Biochemist: The target is a recombinase family protein from Gemmiger, possibly a single domain of it: MIVVECLYTSNEIEEETILREQQKRCLAAAASYGWAVRREVFEPLQLSARGMDDRTGIQTILDDVCNRRFDLLMIASMDRLSYDKEEVKAFLAEMGLNGISIFNVGSNTVTLASGWDLMAFIRQMISPENGGDAQ

The starting minibinder is: NRMLELLERIYELAEQLRTLYKQKFFLIEEMMRRGATEERDRRRQRLRRQLEARLRELRRVVREYIRERRRQ

Backbone model:
Amino acid sequence: MIVVECLYTSNEIEEETILREQQKRCLAAAASYGWAVRREVFEPLQLSARGMDDRTGIQTILDDVCNRRFDLLMIASMDRLSYDKEEVKAFLAEMGLNGISIFNVGSNTVTLASGWDLMAFIRQMISPENGGDAQ
Amino acid sequence: NRMLELLERIYELAEQLRTLYKQKFFLIEEMMRRGATEERDRRRQRLRRQLEARLRELRRVVREYIRERRRQ
């Protein structure tokens, strides 16, 4: 059985409606495909105001990614992960390294987190210019 | 040359991981279109274990590569 985790985020003041709509869509899709929902994370308006290190919800998902506890991350759109493009790249690279894909609820499609650029990510990890930190 | 050997191993492992990740992605797509079966779920679990093993090895070799570079 495919196992999923859901991330619900808002970048607007009327958070309850936005988060609930995302939840409804994710749970309906998971039920339709017979997926097991392992975790639902709700992140209110603080998404754009804070870096990922300060977001306990997304850090919980990252821990599950690093331990390969699920198969698909269900999200409304990639823009909901972070306003910081480098944080998005790092998040997607970690997902790709651990074999976790993305289900975009808005488009109802599955995409590779970093399947097309896994080699580029590894080159960055070992590059002298980027410090070559292994994680 | 030790650095070259480590680098070659890193790219080899990265290629293996890319292949396994694509295989898992296509299996998930197949399961979405044609339904989940016990056999497809066993394949998914095998792919997860293979990914885990290759990732563990890649992280080990990358750390050794970084240490070796810092010695030079």

Structural biologist: Every structure and binding outcome here is computed, and none is an assay measurement.

Biochemist: What do M32Y and R69L do?

Structural biologist: Computed binding goes down sharply. In the parent sequence, Met32 on helix 1 nestles against target Tyr33, Trp35, Phe103 and Val110, while Arg69 on helix 2 hydrogen-bonds to the target's Ile126 backbone. A rigid tyrosine may fit worse than flexible methionine, and leucine cannot make that bond, but the variant has no reliable pose to check.

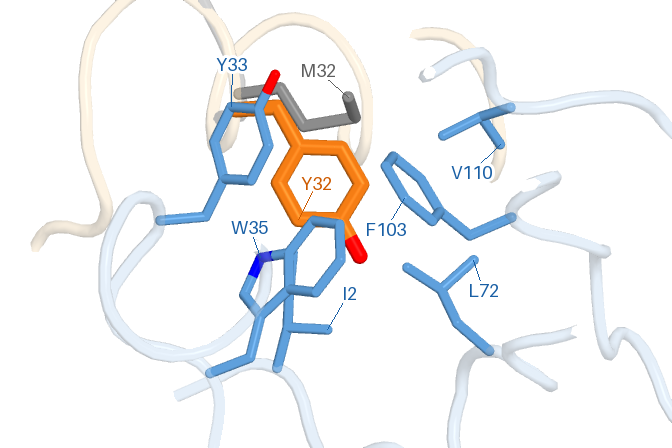
M32Y, overlaid on the earlier design's pose near target Tyr33, Trp35, Phe103 and Val110, with the old side chain gray, the new orange and target residues blue. Here and below, any dashes link polar atoms that lie close in one sampled model; some don't hold up in repeat predictions, and the text doesn't count them.

Biochemist: And M31V, L51R and E52I?

Structural biologist: The predicted effect is strongly negative. Binder Met31 normally touches target Ile2, Leu51 lies against target Gly99, and Glu52 pairs with target Arg68. The variant cannot be placed confidently, so the responsible edit is unclear.

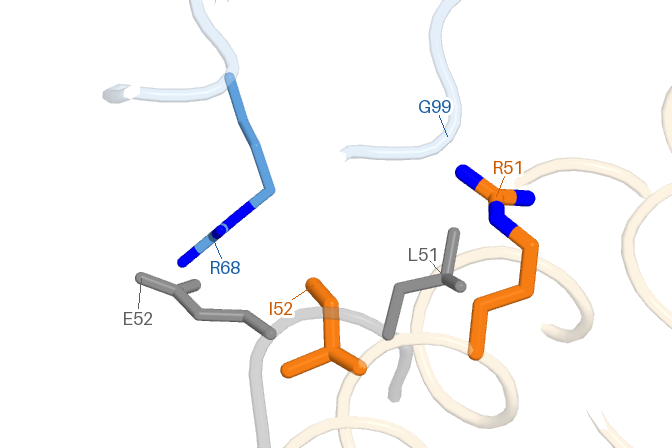
L51R and E52I beside target Arg68 and Gly99.

Biochemist: What about I28S?

Structural biologist: It is far inferior by the score, again with an uncertain pose. Ile28 on helix 1 rests against target Ile2 and Leu72, and small, polar serine probably leaves that hydrophobic patch uncovered.

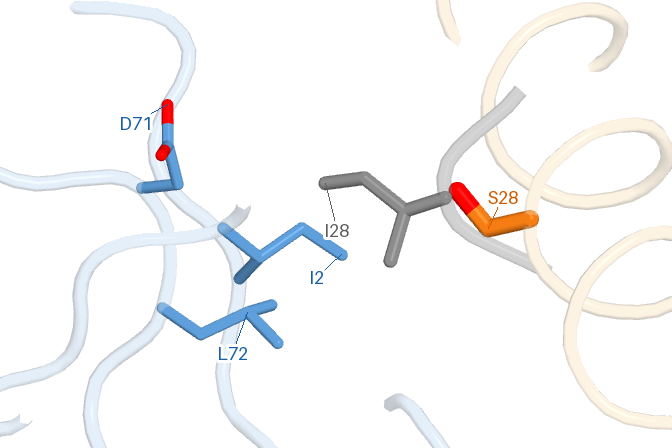
I28S near target Ile2, Asp71 and Leu72.

Biochemist: How does F25M fare?

Structural biologist: It is computed to be very unfavorable. Binder Phe25 spans target Val110, Thr111 and Leu112, whereas methionine reaches only Val110, and nearby contacts loosen too. A flat ring seems better suited to this surface.

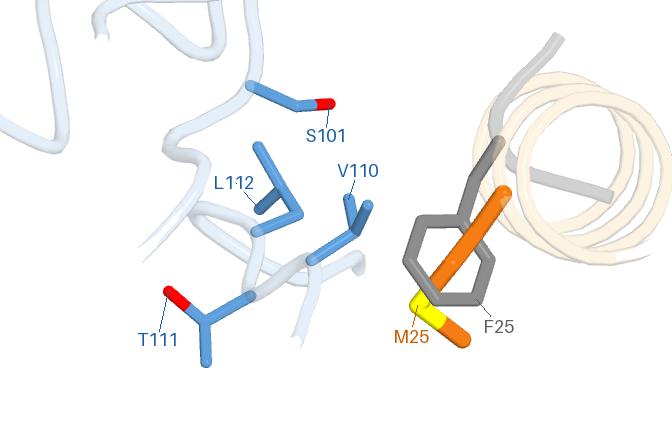
F25M beside target Val110, Thr111 and Leu112.

Biochemist: What about R18L, V62F and R69S?

Structural biologist: Computed binding goes down, so the parent sequence stays. Binder Leu18 finds target Trp116, which arginine did not, and Phe62 adds target Ile122 to valine's Ile126 contact. However, Ser69 loses the backbone bond, and binder Leu58 shifts off Ile122. The rearrangement may cost more than the new packing gains.

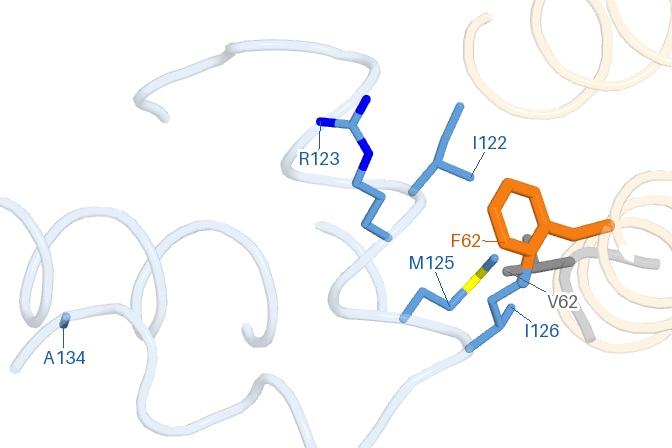
V62F near target Ile122, Met125 and Ile126.

Biochemist: And E52T with V62A?

Structural biologist: The predicted effect is positive, and both enter the parent sequence. On helix 2, Thr52 replaces the salt bridge to target Arg68 with a hydrogen bond. Ala62 gives up target Ile126 and only grazes Met125, which binder Leu58 now meets. Smaller side chains may let the helix settle better, though neither edit is isolated.

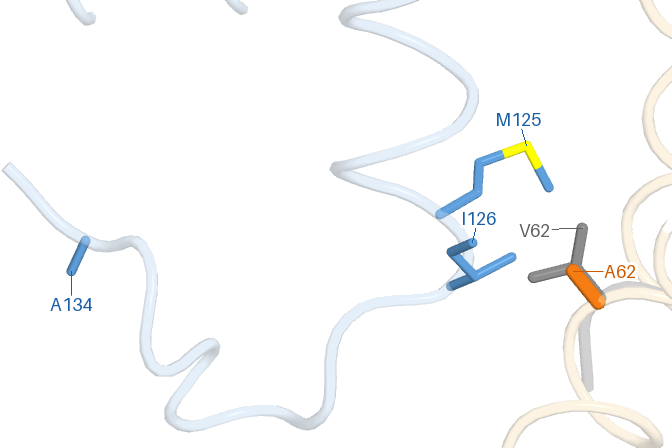
V62A near target Met125 and Ile126.

Biochemist: What happens with K24H and F25H?

Structural biologist: The pair is far inferior by the score. Binder Lys24 forms a salt bridge with target Asp71 and a hydrogen bond to the Gly99 backbone; shorter, mostly neutral histidine makes neither here. His25 keeps phenylalanine's partners, so suspicion falls on position 24.

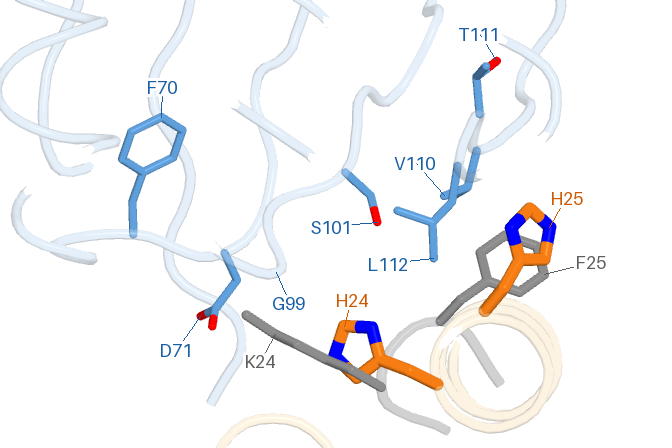
K24H and F25H with target Asp71, Gly99, Val110, Thr111 and Leu112.

Biochemist: How about Y21W with L55M?

Structural biologist: Computed binding drops steeply. Binder Trp21 reaches target Trp116 but loses tyrosine's hydrogen bonds to the target's Ile100 and Ala113 backbone. Binder Met55 keeps target Leu97 but lets go of Asn98. The larger ring may crowd its site, although either edit could be responsible.

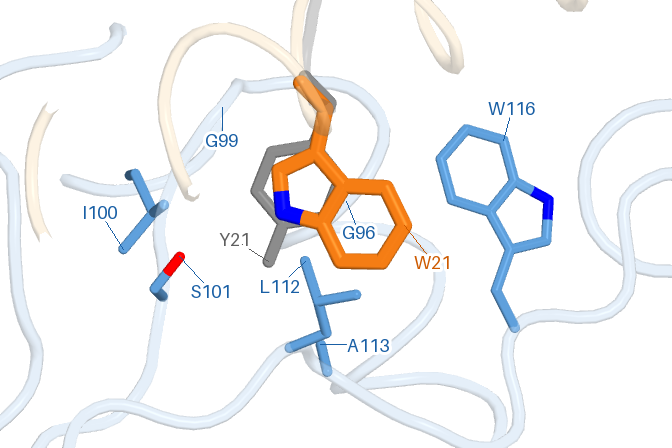
Y21W among target Gly96, Gly99, Ile100, Ala113 and Trp116.

Biochemist: What does Y65W do?

Structural biologist: The predicted effect is neutral, and the parent sequence keeps tyrosine. Either ring, late in helix 2, leans on target Ile126, so extra aromatic surface apparently adds little.

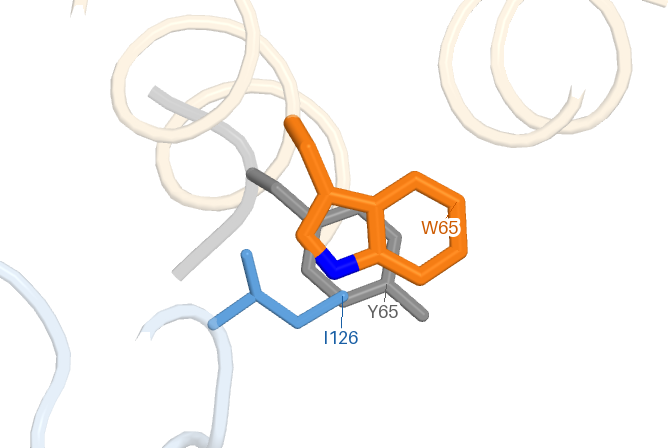
Y65W beside target Ile126.

Biochemist: And D41L?

Structural biologist: It is computed to be strongly unfavorable. Asp41 on helix 2 hydrogen-bonds to the backbone of target Met1. Leucine still touches that residue but cannot make the bond, suggesting that this spot needs a polar partner.

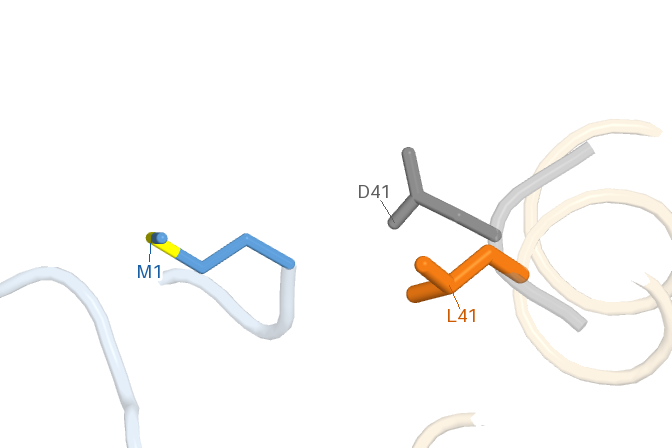
D41L beside target Met1.

Biochemist: What about Y21A?

Structural biologist: Computed binding goes up, and Ala21 joins the parent sequence. Alanine gives up both of tyrosine's backbone bonds and merely brushes target Gly96, Gly99 and Leu112. The contacts don't explain the gain; perhaps a large ring is awkward so close to the target's backbone.

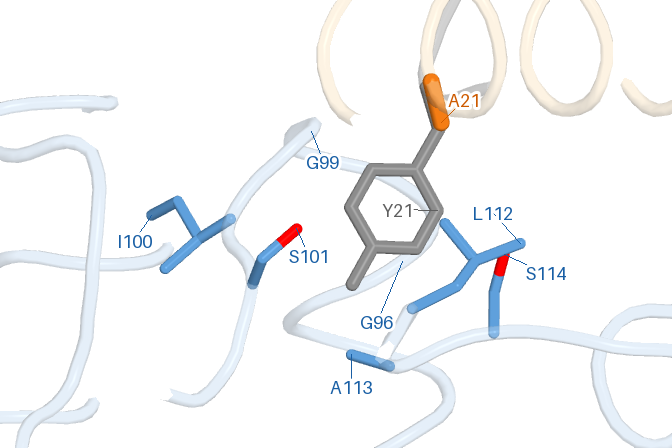
Y21A near target Gly96, Gly99, Ile100, Leu112 and Ala113.

Biochemist: How does R44Y turn out?

Structural biologist: The predicted effect is heavily negative. Binder Arg44 bonds to the target's Met1 backbone and pairs with its Asp71. Tyrosine touches target Ile2 and hydrogen-bonds to Asp71, but lacks the charge, and both Arg44's and binder Asp41's bonds to Met1 vanish. These polar links seem to work as a unit.

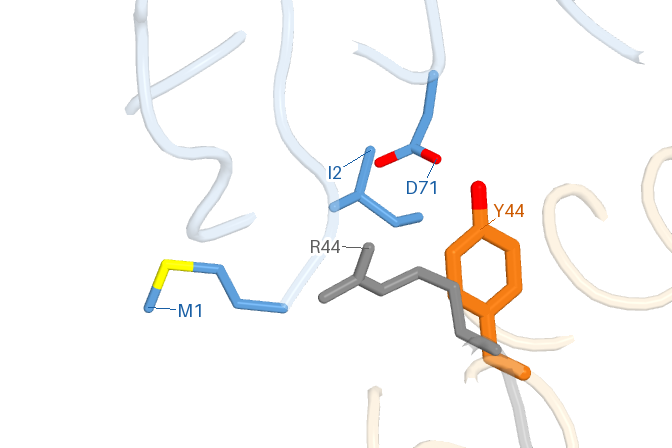
R44Y with target Met1, Ile2 and Asp71.

Biochemist: What about L17F, R59A and R69L?

Structural biologist: Together they are far inferior by the score. Binder Phe17 extends leucine's contact with target Leu97 to Asn98 and Trp116, Ala59 loses target Gln135, and Leu69 loses the Ile126 backbone bond. The whole binder shifts, making blame hard to assign.

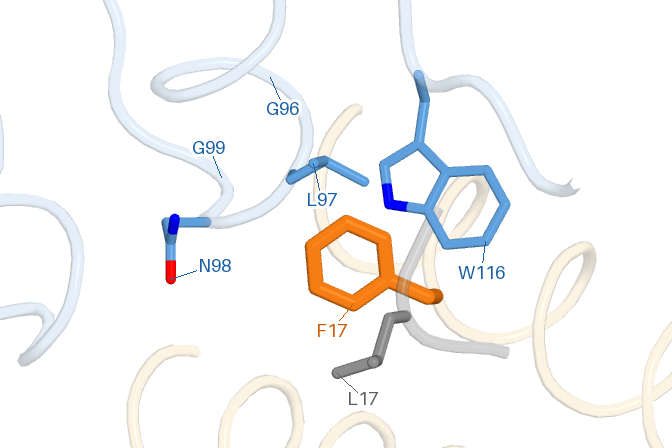
L17F near target Leu97, Asn98 and Trp116.

Biochemist: And K24H with R49D?

Structural biologist: This is computed to be unfavorable. Binder His24 now hydrogen-bonds to target Asp71 and Gly99, but the salt bridge is again missing. Neither residue at binder position 49 holds a steady target contact, so lysine's lost charge is the likelier cause, though Asp49 could act indirectly.

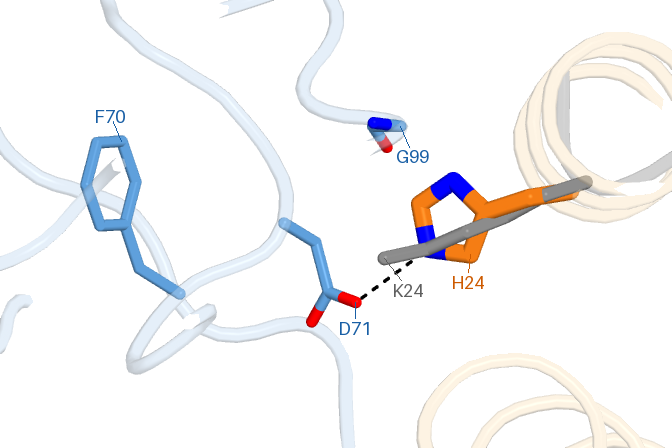
K24H beside target Asp71 and Gly99.

Biochemist: What do I10L, A14K and F25H do?

Structural biologist: The variant is superior by the score and becomes the parent sequence. On helix 1, Leu10 meets target Leu118, where isoleucine only skimmed Ile122 and Ile126. Lys14 trades alanine's contact with target Ile122 for Trp116, also bonding to its backbone. His25 keeps the ring contacts and adds a hydrogen bond to the target's Leu112 backbone. Binder Leu17 and Leu58 also meet Trp116, which may offset Arg69 losing its backbone bond. No single edit can take the credit.

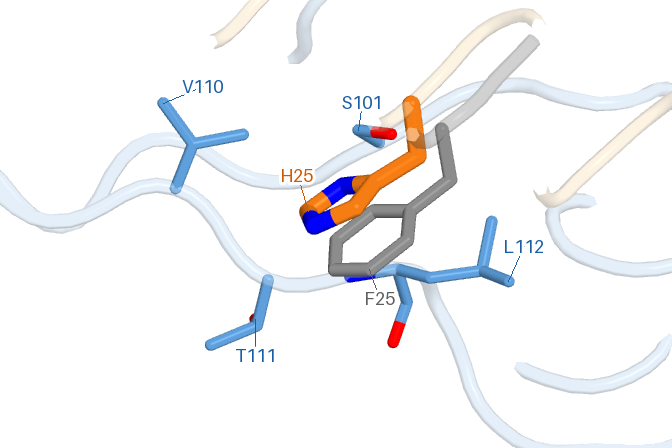
F25H against target Val110, Thr111 and Leu112.

Biochemist: How about Y11I?

Structural biologist: Computed binding is essentially unchanged, so Tyr11 stays. Isoleucine scarcely reaches target Leu118, which tyrosine lies against, suggesting that this contact contributes little.

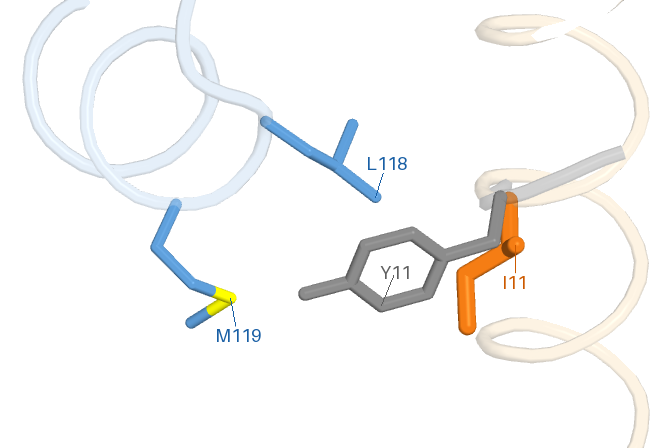
Y11I near target Leu118 and Met119.

Biochemist: And D41E with L55R?

Structural biologist: The predicted effect is negative. Binder Glu41 preserves the bond to target Met1. Binder Arg55 keeps target Leu97 and gains Phe121 and a salt bridge to Glu94, but abandons leucine's contacts with Arg68 and Asn98. An exposed ion pair may not repay that packing, though the longer Glu41 could also matter.

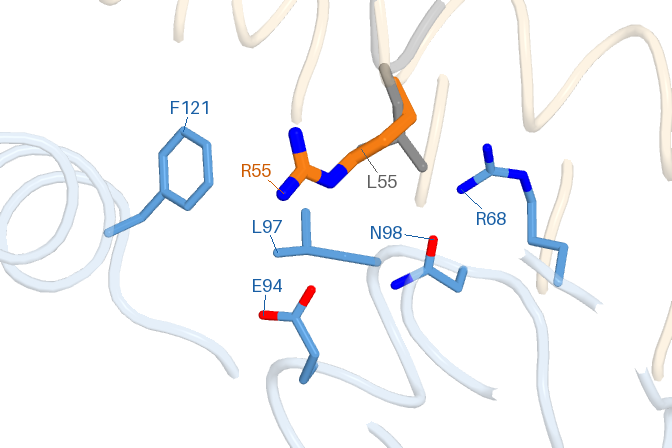
L55R among target Arg68, Glu94, Leu97, Asn98 and Phe121.

Biochemist: What does L17H do?

Structural biologist: Computed binding goes down. Binder Leu17 rests on target Trp116. Histidine keeps that contact and hydrogen-bonds to both Trp116 and the target's Leu97 backbone, but binder Leu55 and Arg48 lose packing. A ring here may unsettle helix 2.

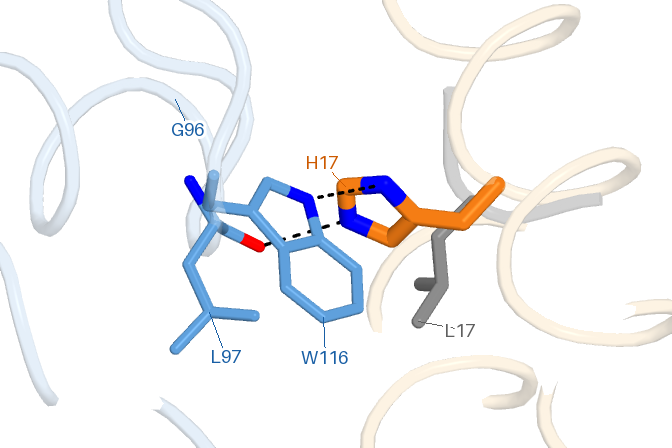
L17H near target Gly96, Leu97 and Trp116.

Biochemist: Which design is best overall?

Structural biologist: The one carrying I10L, A14K, Y21A, F25H, E52T and V62A, which is far superior to the start by the score and has a confidently predicted interface: NRMLELLERLYELKEQLRTLAKQKHFLIEEMMRRGATEERDRRRQRLRRQLTARLRELRRVAREYIRERRRQ

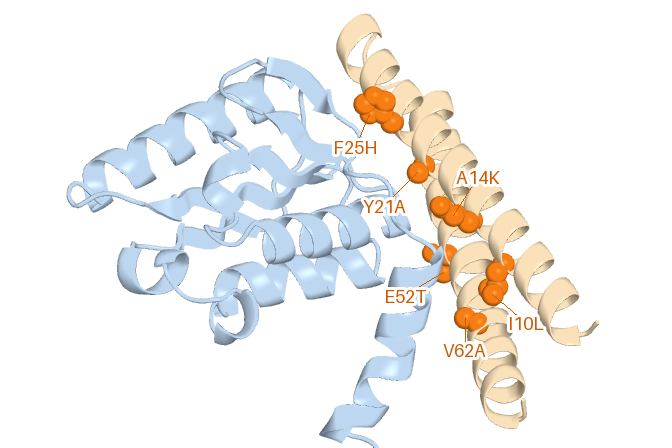
The whole final complex, with the target pale blue, the binder pale orange and side chains that differ from the start as orange spheres.

Biochemist: So what does this target want from a binder?

Structural biologist: The predictions favor hydrophobic Ile28 against target Ile2 and Leu72, and a flat ring at binder position 25 over target Val110 to Leu112. Binder Met31 and Met32 extend that patch, though neither is edited alone. Beside it, they favor a polar network: binder Lys24 and Arg44 pairing with target Asp71, and Asp41 and Arg44 bonding to the target's Met1 backbone.

The best model also surrounds target Trp116 with binder Lys14, Leu17 and Leu58, and sets binder Thr52 and Leu55 against target Arg68. Alanine is favored at binder position 21 and, less certainly, at 62, while 11 and 65 tolerate the hydrophobic swaps tried. The predictions argue against a small polar residue at 28, a greasy one at 41, losing the charge at 24 or 44, and rings at 17 or 21, even where these make extra contacts.